# Nanobody interface with a tyrosine specific protein phosphatases domain-containing protein

The target is a tyrosine specific protein phosphatases domain-containing protein from the Bacillus cereus group.

Target sequence: MELIILSQEQAIHFRPVKGNKTVLIRIHDPNEIVKTPVFEELFDDIVHLTFHDVVPKEYLPSNIKYFELSHADRVISFVNDYIDAHTIVIHCHAGISRSPALAIGIAWIIKNDYLQNKILESGKYIPNPHVLNVMAEALGVRETKKNIISKYREVEVDLDKQDIEIEF

Starting nanobody, numbered sequentially rather than by an antibody scheme: EVQLVESGGGLVQAGGSLRLSCVASGIDIELFLMAWYRQPPGNERDWVATIHDRRTLYADSVKGRFTVSRDNAKNTLYLQMNSLEPEDTATYYCWDEYSKIWGQGTLVTVSS

The two are predicted to dock like this:
Amino acid sequence: MELIILSQEQAIHFRPVKGNKTVLIRIHDPNEIVKTPVFEELFDDIVHLTFHDVVPKEYLPSNIKYFELSHADRVISFVNDYIDAHTIVIHCHAGISRSPALAIGIAWIIKNDYLQNKILESGKYIPNPHVLNVMAEALGVRETKKNIISKYREVEVDLDKQDIEIEF
Amino acid sequence: EVQLVESGGGLVQAGGSLRLSCVASGIDIELFLMAWYRQPPGNERDWVATIHDRRTLYADSVKGRFTVSRDNAKNTLYLQMNSLEPEDTATYYCWDEYSKIWGQGTLVTVSS
């Protein structure tokens, strides 16, 4: 199985390879006007997820949609239905935060450390740590993946103290 | 309602340095993916650097020379540009991924 991580613009113009079973996972912002891929009918299936590219903090605007366990369950179900696919294409808007995090989560579903490490070691991405954490929770792998998650996880502020800020 | 205001552009000799600023209002830049783009004269906008939650990513053409950072207390995004080359001549734009808002740009001219 191959994982391809794209920006939205790249995904809109992506042509699936003839003879390769290819599915697409699309990540959208809420209220986005969704553009149809040029070669939409060449994908064997397409799933849509809608959530903002954020990490939960003490305060966020009320209209923010987080990646949740329900999104993770949809991804797990979709990947299991297409475990025989040659290619999974994943995109978000920029192709650097949400979609790489979900691609790592997919590598965890299929238990493929090579695909996980290829994404992590590429130097092309800054995976969203909240997406990683929710995927790990849904799969029951938080303890085994904690070192990966901690590289990208924001240090939680102790709300009782509220005076601790960590900069890198 | 969201506003991004870039400043710090100007004329600089090759090998020189500049620091660009982007002051944001109407959003908290700590929460969202922020980026710098540049538009060379007569060309399309090119991605330069991204910052999201203390994590940074750079275009290959600027890696090692440019540093993106922010001051959350001032709600300000920075681009430190070192070892400037004539190819870095462009209008530099601040971008907010959440609101899909561009700043108005600041011109950087690098003379040889």
């Amino acid at each position: 199985m191959e994982l391809i991580i794209l920006s939205q613009e790249q995904a809109i113009h992506f042509r699936p390879v003839k003879g390769n079973k290819t599915v697409l996972i699309r990540i959208h912002d809420p209220n986005e006007i969704v553009k149809t891929p040029v070669f939409e009918e060449l994908f064997d299936d397409i799933v849509h997820l809608t959530f903002h590219d954020v990490v939960p903090k003490e305060y966020l605007p009320s209209n923010i949609k987080y990646f949740e366990l329900s999104h993770a369950d949809r991804v797990i179900s979709f990947v299991n239905d297409y475990i025989d696919a040659h290619t999974i294409v994943i995109h978000c808007h920029a192709g650097i935060s949400r979609s790489p995090a979900l691609a790592i989560g997919i590598a965890w579903i299929i238990k493929n450390d090579y695909l996980q490490n290829k994404i992590l070691e590429s130097g092309k991405y800054i995976p969203n740590p909240h997406v990683l954490n929710v995927m790990a929770e849904a799969l029951g792998v938080r303890e085994t993946k904690k070192n990966i998650i901690s590289k990208y996880r924001e240090v939680e502020v102790d709300l009782d103290k509220q005076d601790i800020e960590i900069e890198f | 309602e969201v506003q991004l205001v870039e400043s710090g552009g100007g004329l600089v000799q090759a090998g020189g340095s500049l620091r660009l600023s982007c002051v944001a209002s109407g959003i908290d830049i700590e929460l969202f993916l922020m980026a710098w783009y540049r538009q060379p004269p007569g060309n399309e906008r090119d991605w330069v650097a991204t910052i999201h939650d203390r994590r940074t990513l750079y275009a290959d053409s600027v890696k090692g020379r440019f540093t993106v950072s922010r001051d959350n207390a001032k709600n300000t995004l920075y681009l430190q540009m070192n070892s400037l080359e004539p190819e870095d001549t462009a209008t530099y734009y601040c971008w907010d991924e959440y609101s899909k808002i561009w700043g108005q740009g600041t011109l950087v001219t690098v003379s040889s």

All structures and changes in binding described here are computed predictions, unconfirmed by measurement.

## CDR2 and its neighbouring loops

Design 1 combines H52K and Y98L. Binder His52 rests against target Asp53 and hydrogen-bonds to Ser97, while binder Tyr98 contacts target His52, Asn63 and Ile64. The design ranks lower than the start and has no reliable bound model. Flexible or smaller side chains may be poor substitutes for these rings.

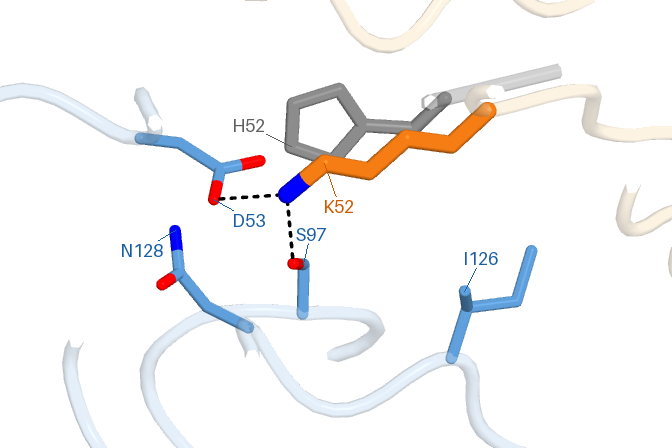
H52K near target Asp53, Ser97 and Asn128, with the old side chain gray, the new one orange and target residues blue. Only one of the repeated predictions is pictured each time, with dashes for its possible hydrogen bonds; a bond that most other predictions lack is treated as absent in the text.

Design 2 makes L33K and E97D, where binder Leu33 touches target Ile96 and binder Glu97 hydrogen-bonds to target His93, close to Asp29. The result is a predicted loss, with uncertain placement. Lysine may suit the nonpolar Ile96 badly, or aspartate may be too short to reach His93.

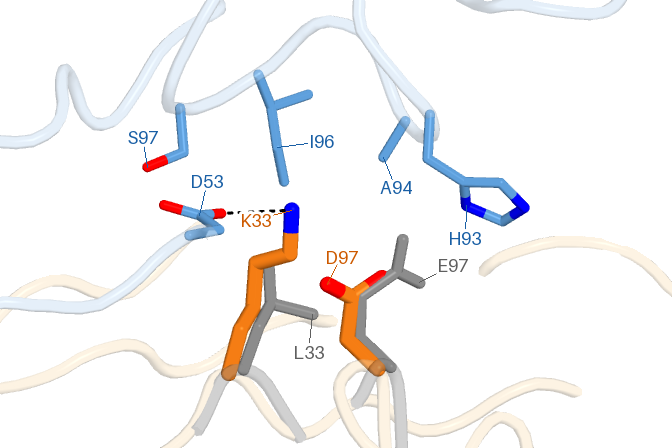
E97D and L33K beside target His93, Ala94 and Ile96.

Design 3 carries H52L, L57I and E97Y. The original residues meet target Asp53 and Ser97, Ile96 and Lys124, and His93, respectively. It ranks far lower, and no dependable pose emerges. Disrupting the hydrogen bonds to Ser97 and His93 is one plausible cause.

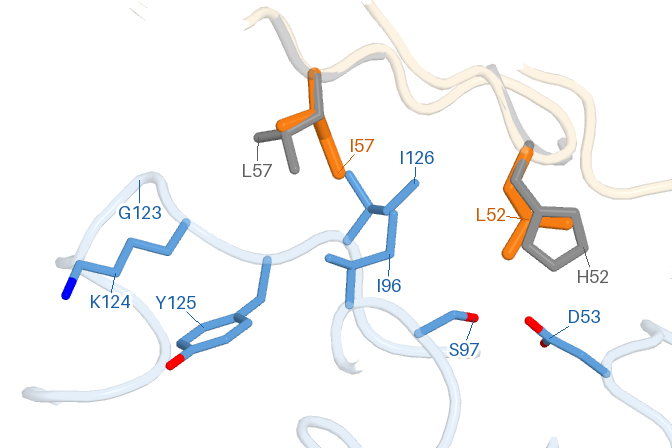
L57I and H52L overlaid on the earlier pose, near target Asp53, Ile96 and Lys124.

Design 4 introduces D53Y, R55Y and E97T. Binder Asp53 forms a salt bridge with target Lys57, binder Arg55 hydrogen-bonds to the backbone of target Ile126 and Pro127, and binder Glu97 engages target His93. These mutations are expected to reduce affinity. The new contacts are unresolved, but neutral replacements cannot keep the salt bridge, which may contribute.

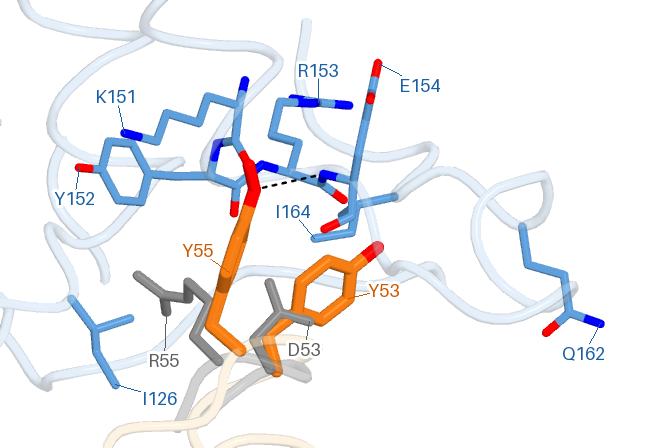
R55Y and D53Y with target Ile126, Tyr152 and Glu154.

Design 5 pairs T56R with L57G. Binder Thr56 only grazes target Ile126, whereas binder Leu57 lies against target Ile96 and Lys124. The pair is far inferior by the score and cannot be placed confidently. Glycine removes the leucine's packing surface and may loosen the backbone, though the arginine could also be responsible.

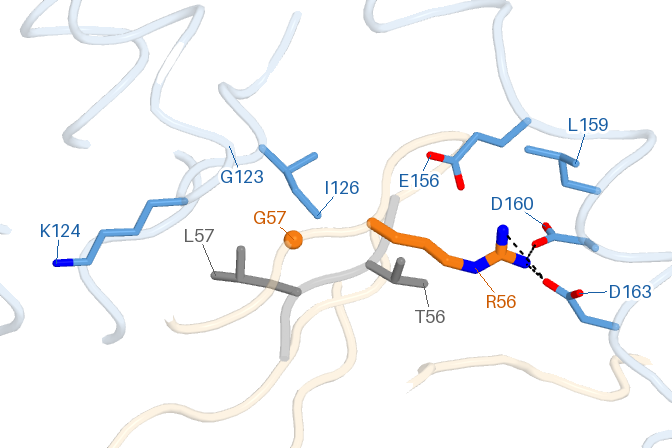
T56R and L57G with target Gly123, Lys124 and Ile126.

Design 6 applies D53E and R55S, changing the binder's partner for target Lys57 and the arginine lying across target Ile126, Pro129 and Tyr152. It ranks higher and becomes the current lead. Binder Glu53 keeps the salt bridge, reaches target Val55 and Pro129, and hydrogen-bonds to the backbone of target Glu154 despite their like charges. Binder Ser55 retains the Ile126 contact, and binder Arg54 now meets target Arg153 and Glu154. A longer acid and a smaller neighbour may together let the loop settle closer.

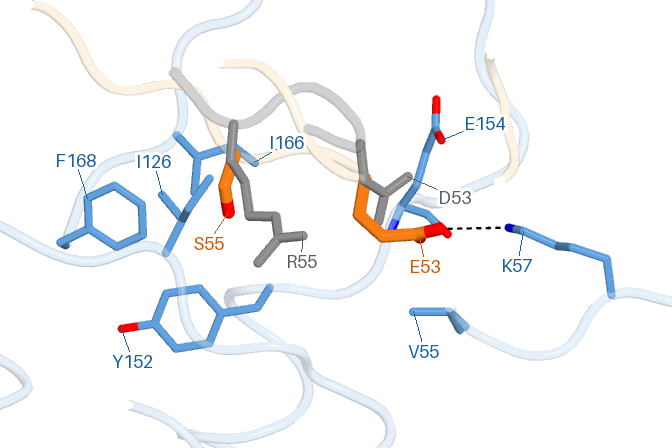
D53E and R55S among target Val55, Lys57, Ile126 and Glu154.

Design 7 adds S55Y and K100L to that lead. Binder Ser55 touches target Ile126, and binder Lys100 forms a salt bridge with target Asp29 beside His93. A large predicted loss follows, without a trustworthy pose. Removing the charge pair or crowding CDR2 could explain it.

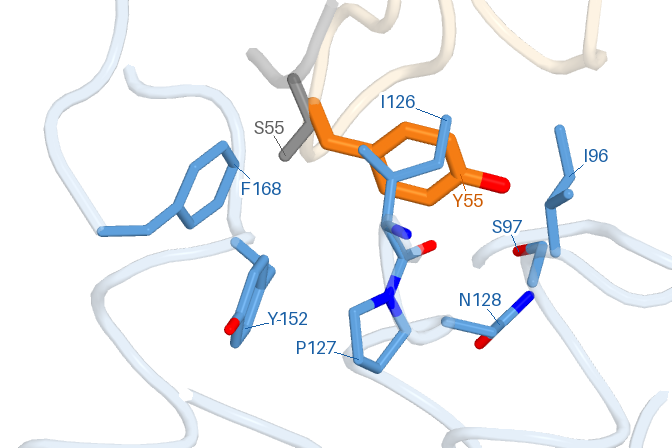
S55Y superimposed on the earlier pose, near target Ile126, Pro127 and Tyr152.

Design 8 makes T56I, at a marginal contact with target Ile126, and E97M, at the hydrogen bond to target His93. It is expected to be a much weaker binder. Its placement is uncertain, but methionine probably cannot replace the carboxylate's polar interaction.

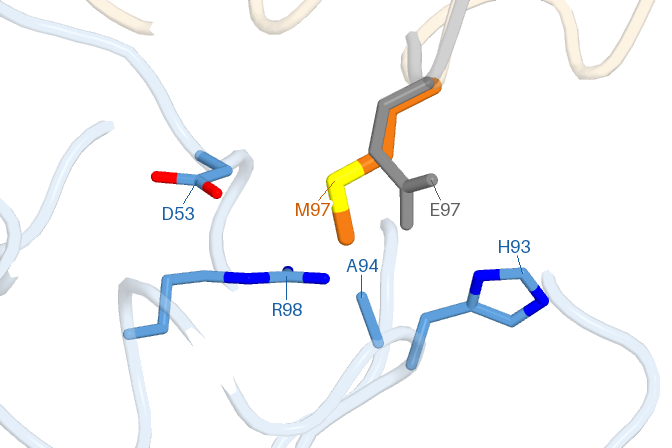
E97M overlaid on the earlier pose, beside target His93, Ala94 and Arg98.

## CDR1 and CDR2 side by side

Design 9 changes CDR1 with L31I and L33A. Binder Leu31 sits against target Lys57, Leu60 and Pro61, and binder Leu33 against target Ile96. The design ranks far lower and yields no convincing complex. Altered branching and a shortened side chain may both spoil the nonpolar fit.

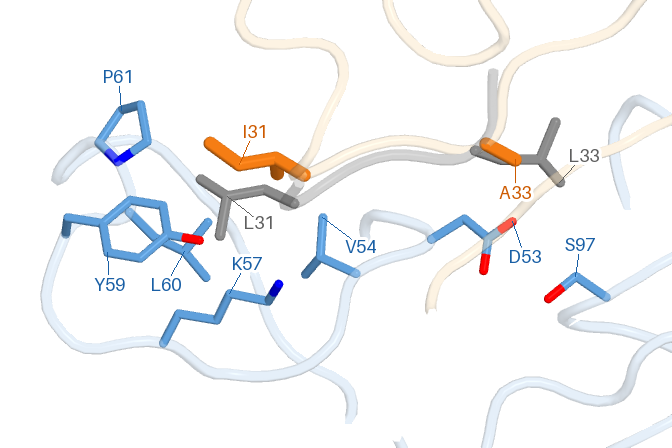
L31I and L33A with target Val54, Lys57, Leu60 and Pro61.

Design 10 combines L31F, S55I and Y58F. Binder Leu31 occupies that same patch, binder Ser55 meets target Ile126, and binder Tyr58 has no lasting target contact. By the score it is far inferior. With no reliable pose, excess bulk at position 31 or 55 is only a tentative explanation.

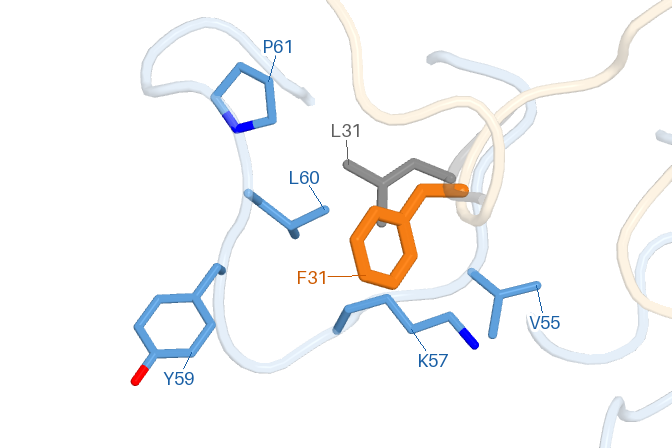
L31F placed on the earlier pose, near target Lys57, Leu60 and Pro61.

Design 11 carries E30Q, H52F and R54E. Binder Glu30 touches target Lys57 near the like-charged Glu154, binder His52 hydrogen-bonds to target Ser97, and binder Arg54 contacts target Arg153 and Glu154. The set is expected to enhance affinity and becomes the current lead. Binder Phe52 lies against target Asp53, Val54 and Asn128, while binder Gln30 just brushes target Tyr59. Broader aromatic packing and relief of repulsion at position 30 may outweigh lost contacts with target Ile64, Ile96 and Ser97. Binder Glu54 sits beside target Glu154, a like-charge pairing that does not explain the gain.

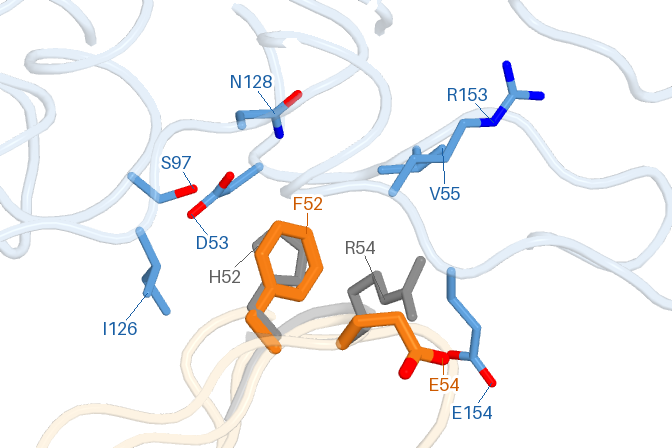
H52F and R54E among target Asp53, Asn128, Arg153 and Glu154.

Design 12 makes E54R, restoring arginine next to target Glu154, and L57W, replacing a leucine that touches target Lys124. It ranks far lower, with its binding mode unresolved. Earlier leads accommodate binder Arg54, so the bulky tryptophan is the likelier cause, though it is not tested alone.

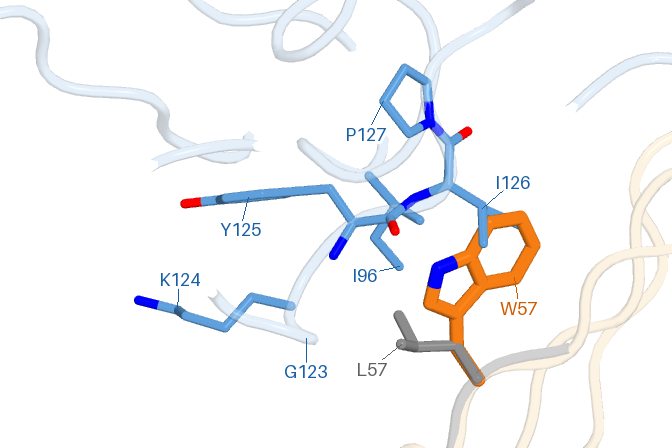
L57W overlaid on the earlier pose, near target Ile96, Lys124 and Tyr125.

## The CDR1 edge and CDR2

Design 13 introduces D28P and T50M. Both original residues make only glancing contact, binder Asp28 with target Tyr59 and binder Thr50 with target Ile96 and Ile126. The outcome is a predicted gain, and both mutations pass into the current lead. Binder Pro28 nestles against target Leu159, Ile166 and Phe168, and binder Met50 reaches target Ile96. Binder Glu1 and Gly26 gain backbone hydrogen bonds with target Glu167, and binder Gln30 bonds to target Gln162, although binder Tyr98 loses its bond to target Asn63. Replacing a charge with a rigid nonpolar ring may help engage the target's C-terminal tail, but methionine's share cannot be separated.

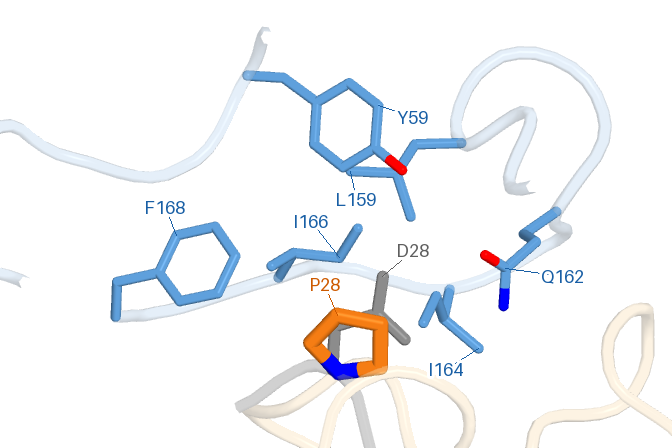
D28P with target Leu159, Ile166 and Phe168.

Design 14 applies G26T, I27A and Q30Y. Binder Gly26 pairs backbones with target Glu165 and Glu167, binder Ile27 skims the tail, and binder Gln30 contacts target Val157 and Gln162. The design is inferior by the score. All the new residues touch the tail only lightly, and its hydrogen bonds to binder positions 1, 26 and 30 disappear. Binder Leu31 also loses target Val157. The tail probably depends on a close fit to this loop's backbone and polar groups.

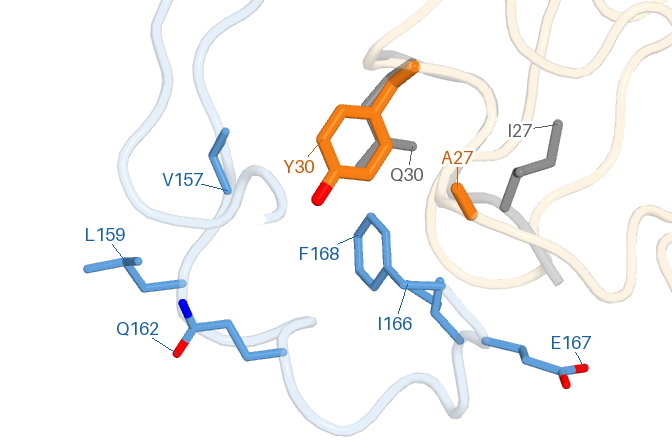
Q30Y and I27A near target Val157, Gln162 and Glu167.

Design 15 pairs P28I, at the contact with target Leu159, Ile166 and Phe168, with S55W, beside target Ile126. It ranks lower. Binder Trp55 spreads over target Ile126, Pro129, Ile149 and Arg153 and hydrogen-bonds to Ser150. However, binder Ile28 finds no stable partner, and the backbone bonds to target Glu167 are lost. Releasing the tail appears to cost more than the added CDR2 contacts return.

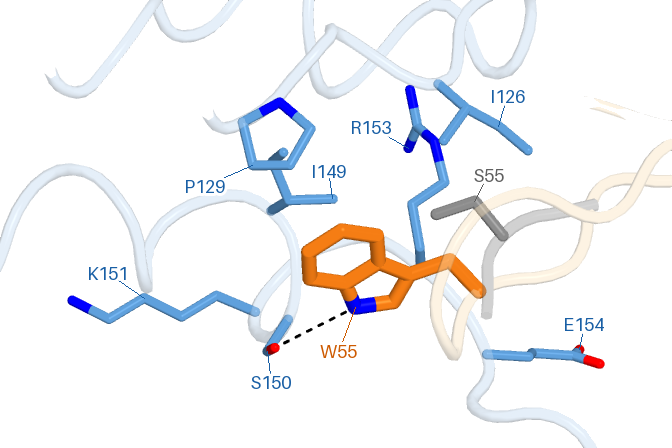
S55W among target Ile126, Pro129, Ile149 and Ser150.

## CDR2 and CDR3

Design 16 carries F52R, E53T and K100Q. Binder Phe52 contacts target Asp53, Val54 and Asn128, while binder Glu53 and Lys100 form salt bridges with target Lys57 and Asp29, respectively. The predicted loss is large, and no pose is dependable. Removing both charge pairs along with the aromatic ring is a likely reason.

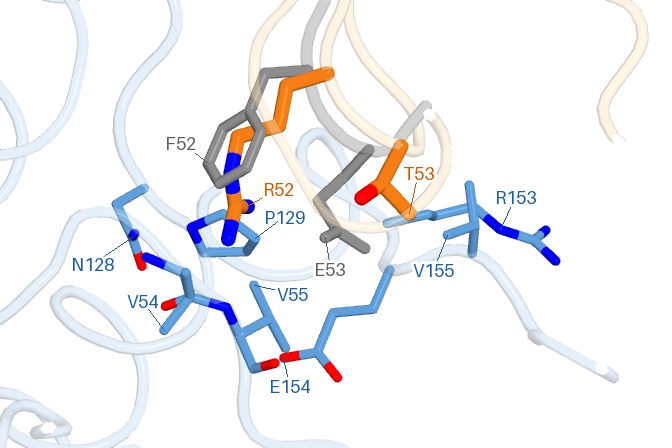
F52R and E53T superimposed on the earlier pose, near target Val54, Asn128 and Pro129.

Design 17 makes E54F and Y98H. Binder Glu54 pairs backbones with target Arg153 and touches Val155, and binder Tyr98 rests on target His52 and Ile64. This is expected to be a much weaker binder. The nanobody shifts, leaving its Phe54 in faint contact and its His98 against target His52 alone. Binder Gln30, Leu31 and Phe52 also lose contacts, suggesting that the disturbance spreads across the interface.

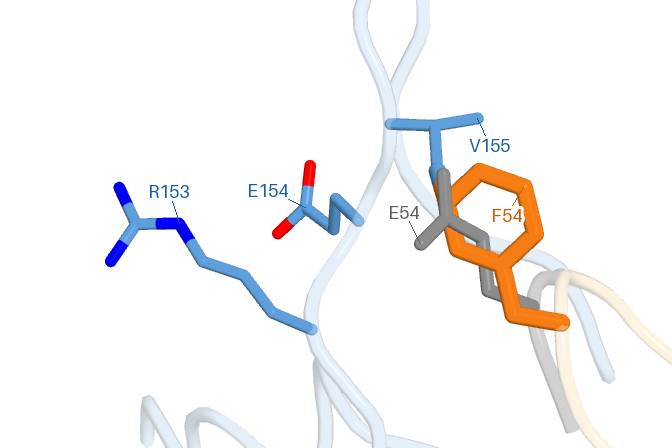
E54F beside target Arg153, Glu154 and Val155.

## The whole interface

Design 13 is the overall best and ranks far higher than the start. It carries D28P, E30Q, T50M, H52F, D53E, R54E and R55S.

Final sequence: EVQLVESGGGLVQAGGSLRLSCVASGIPIQLFLMAWYRQPPGNERDWVAMIFEESTLYADSVKGRFTVSRDNAKNTLYLQMNSLEPEDTATYYCWDEYSKIWGQGTLVTVSS

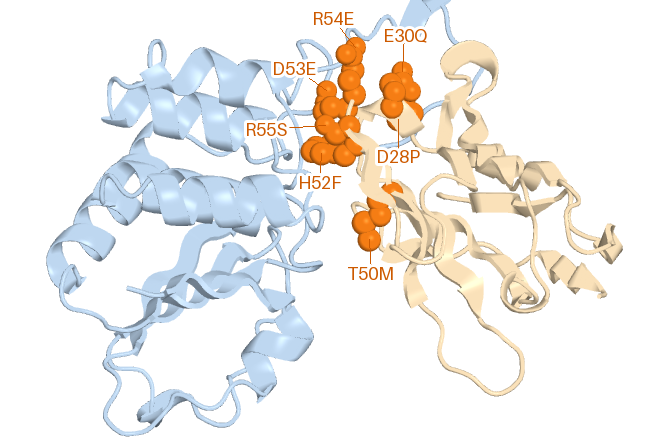
The final complex, with the target pale blue, the binder pale orange and side chains that differ from the start as orange spheres.

The predictions favor a CDR1 that holds the target's tail: Gly26 for backbone pairing, a compact nonpolar Pro28, and Gln30 for a hydrogen bond to target Gln162. Binder Leu31, Phe32 and Leu33 supply hydrophobic packing alongside.

In CDR2, they favor nonpolar Met50 and Leu57 against target Ile96, an aromatic residue at 52, a long acid at 53 for target Lys57, and a small residue at 55. Binder Glu54 keeps its backbone paired with target Arg153. In CDR3, they favor Glu97 for target His93, Tyr98 for target His52 and Ile64, and a positive Lys100 for target Asp29.

Because the mutations come in groups, each preference is an inference. The predictions argue against removing the salt bridges, replacing binder Glu97 or Leu57, putting bulky side chains at 55, or adding contacts elsewhere at the expense of the tail.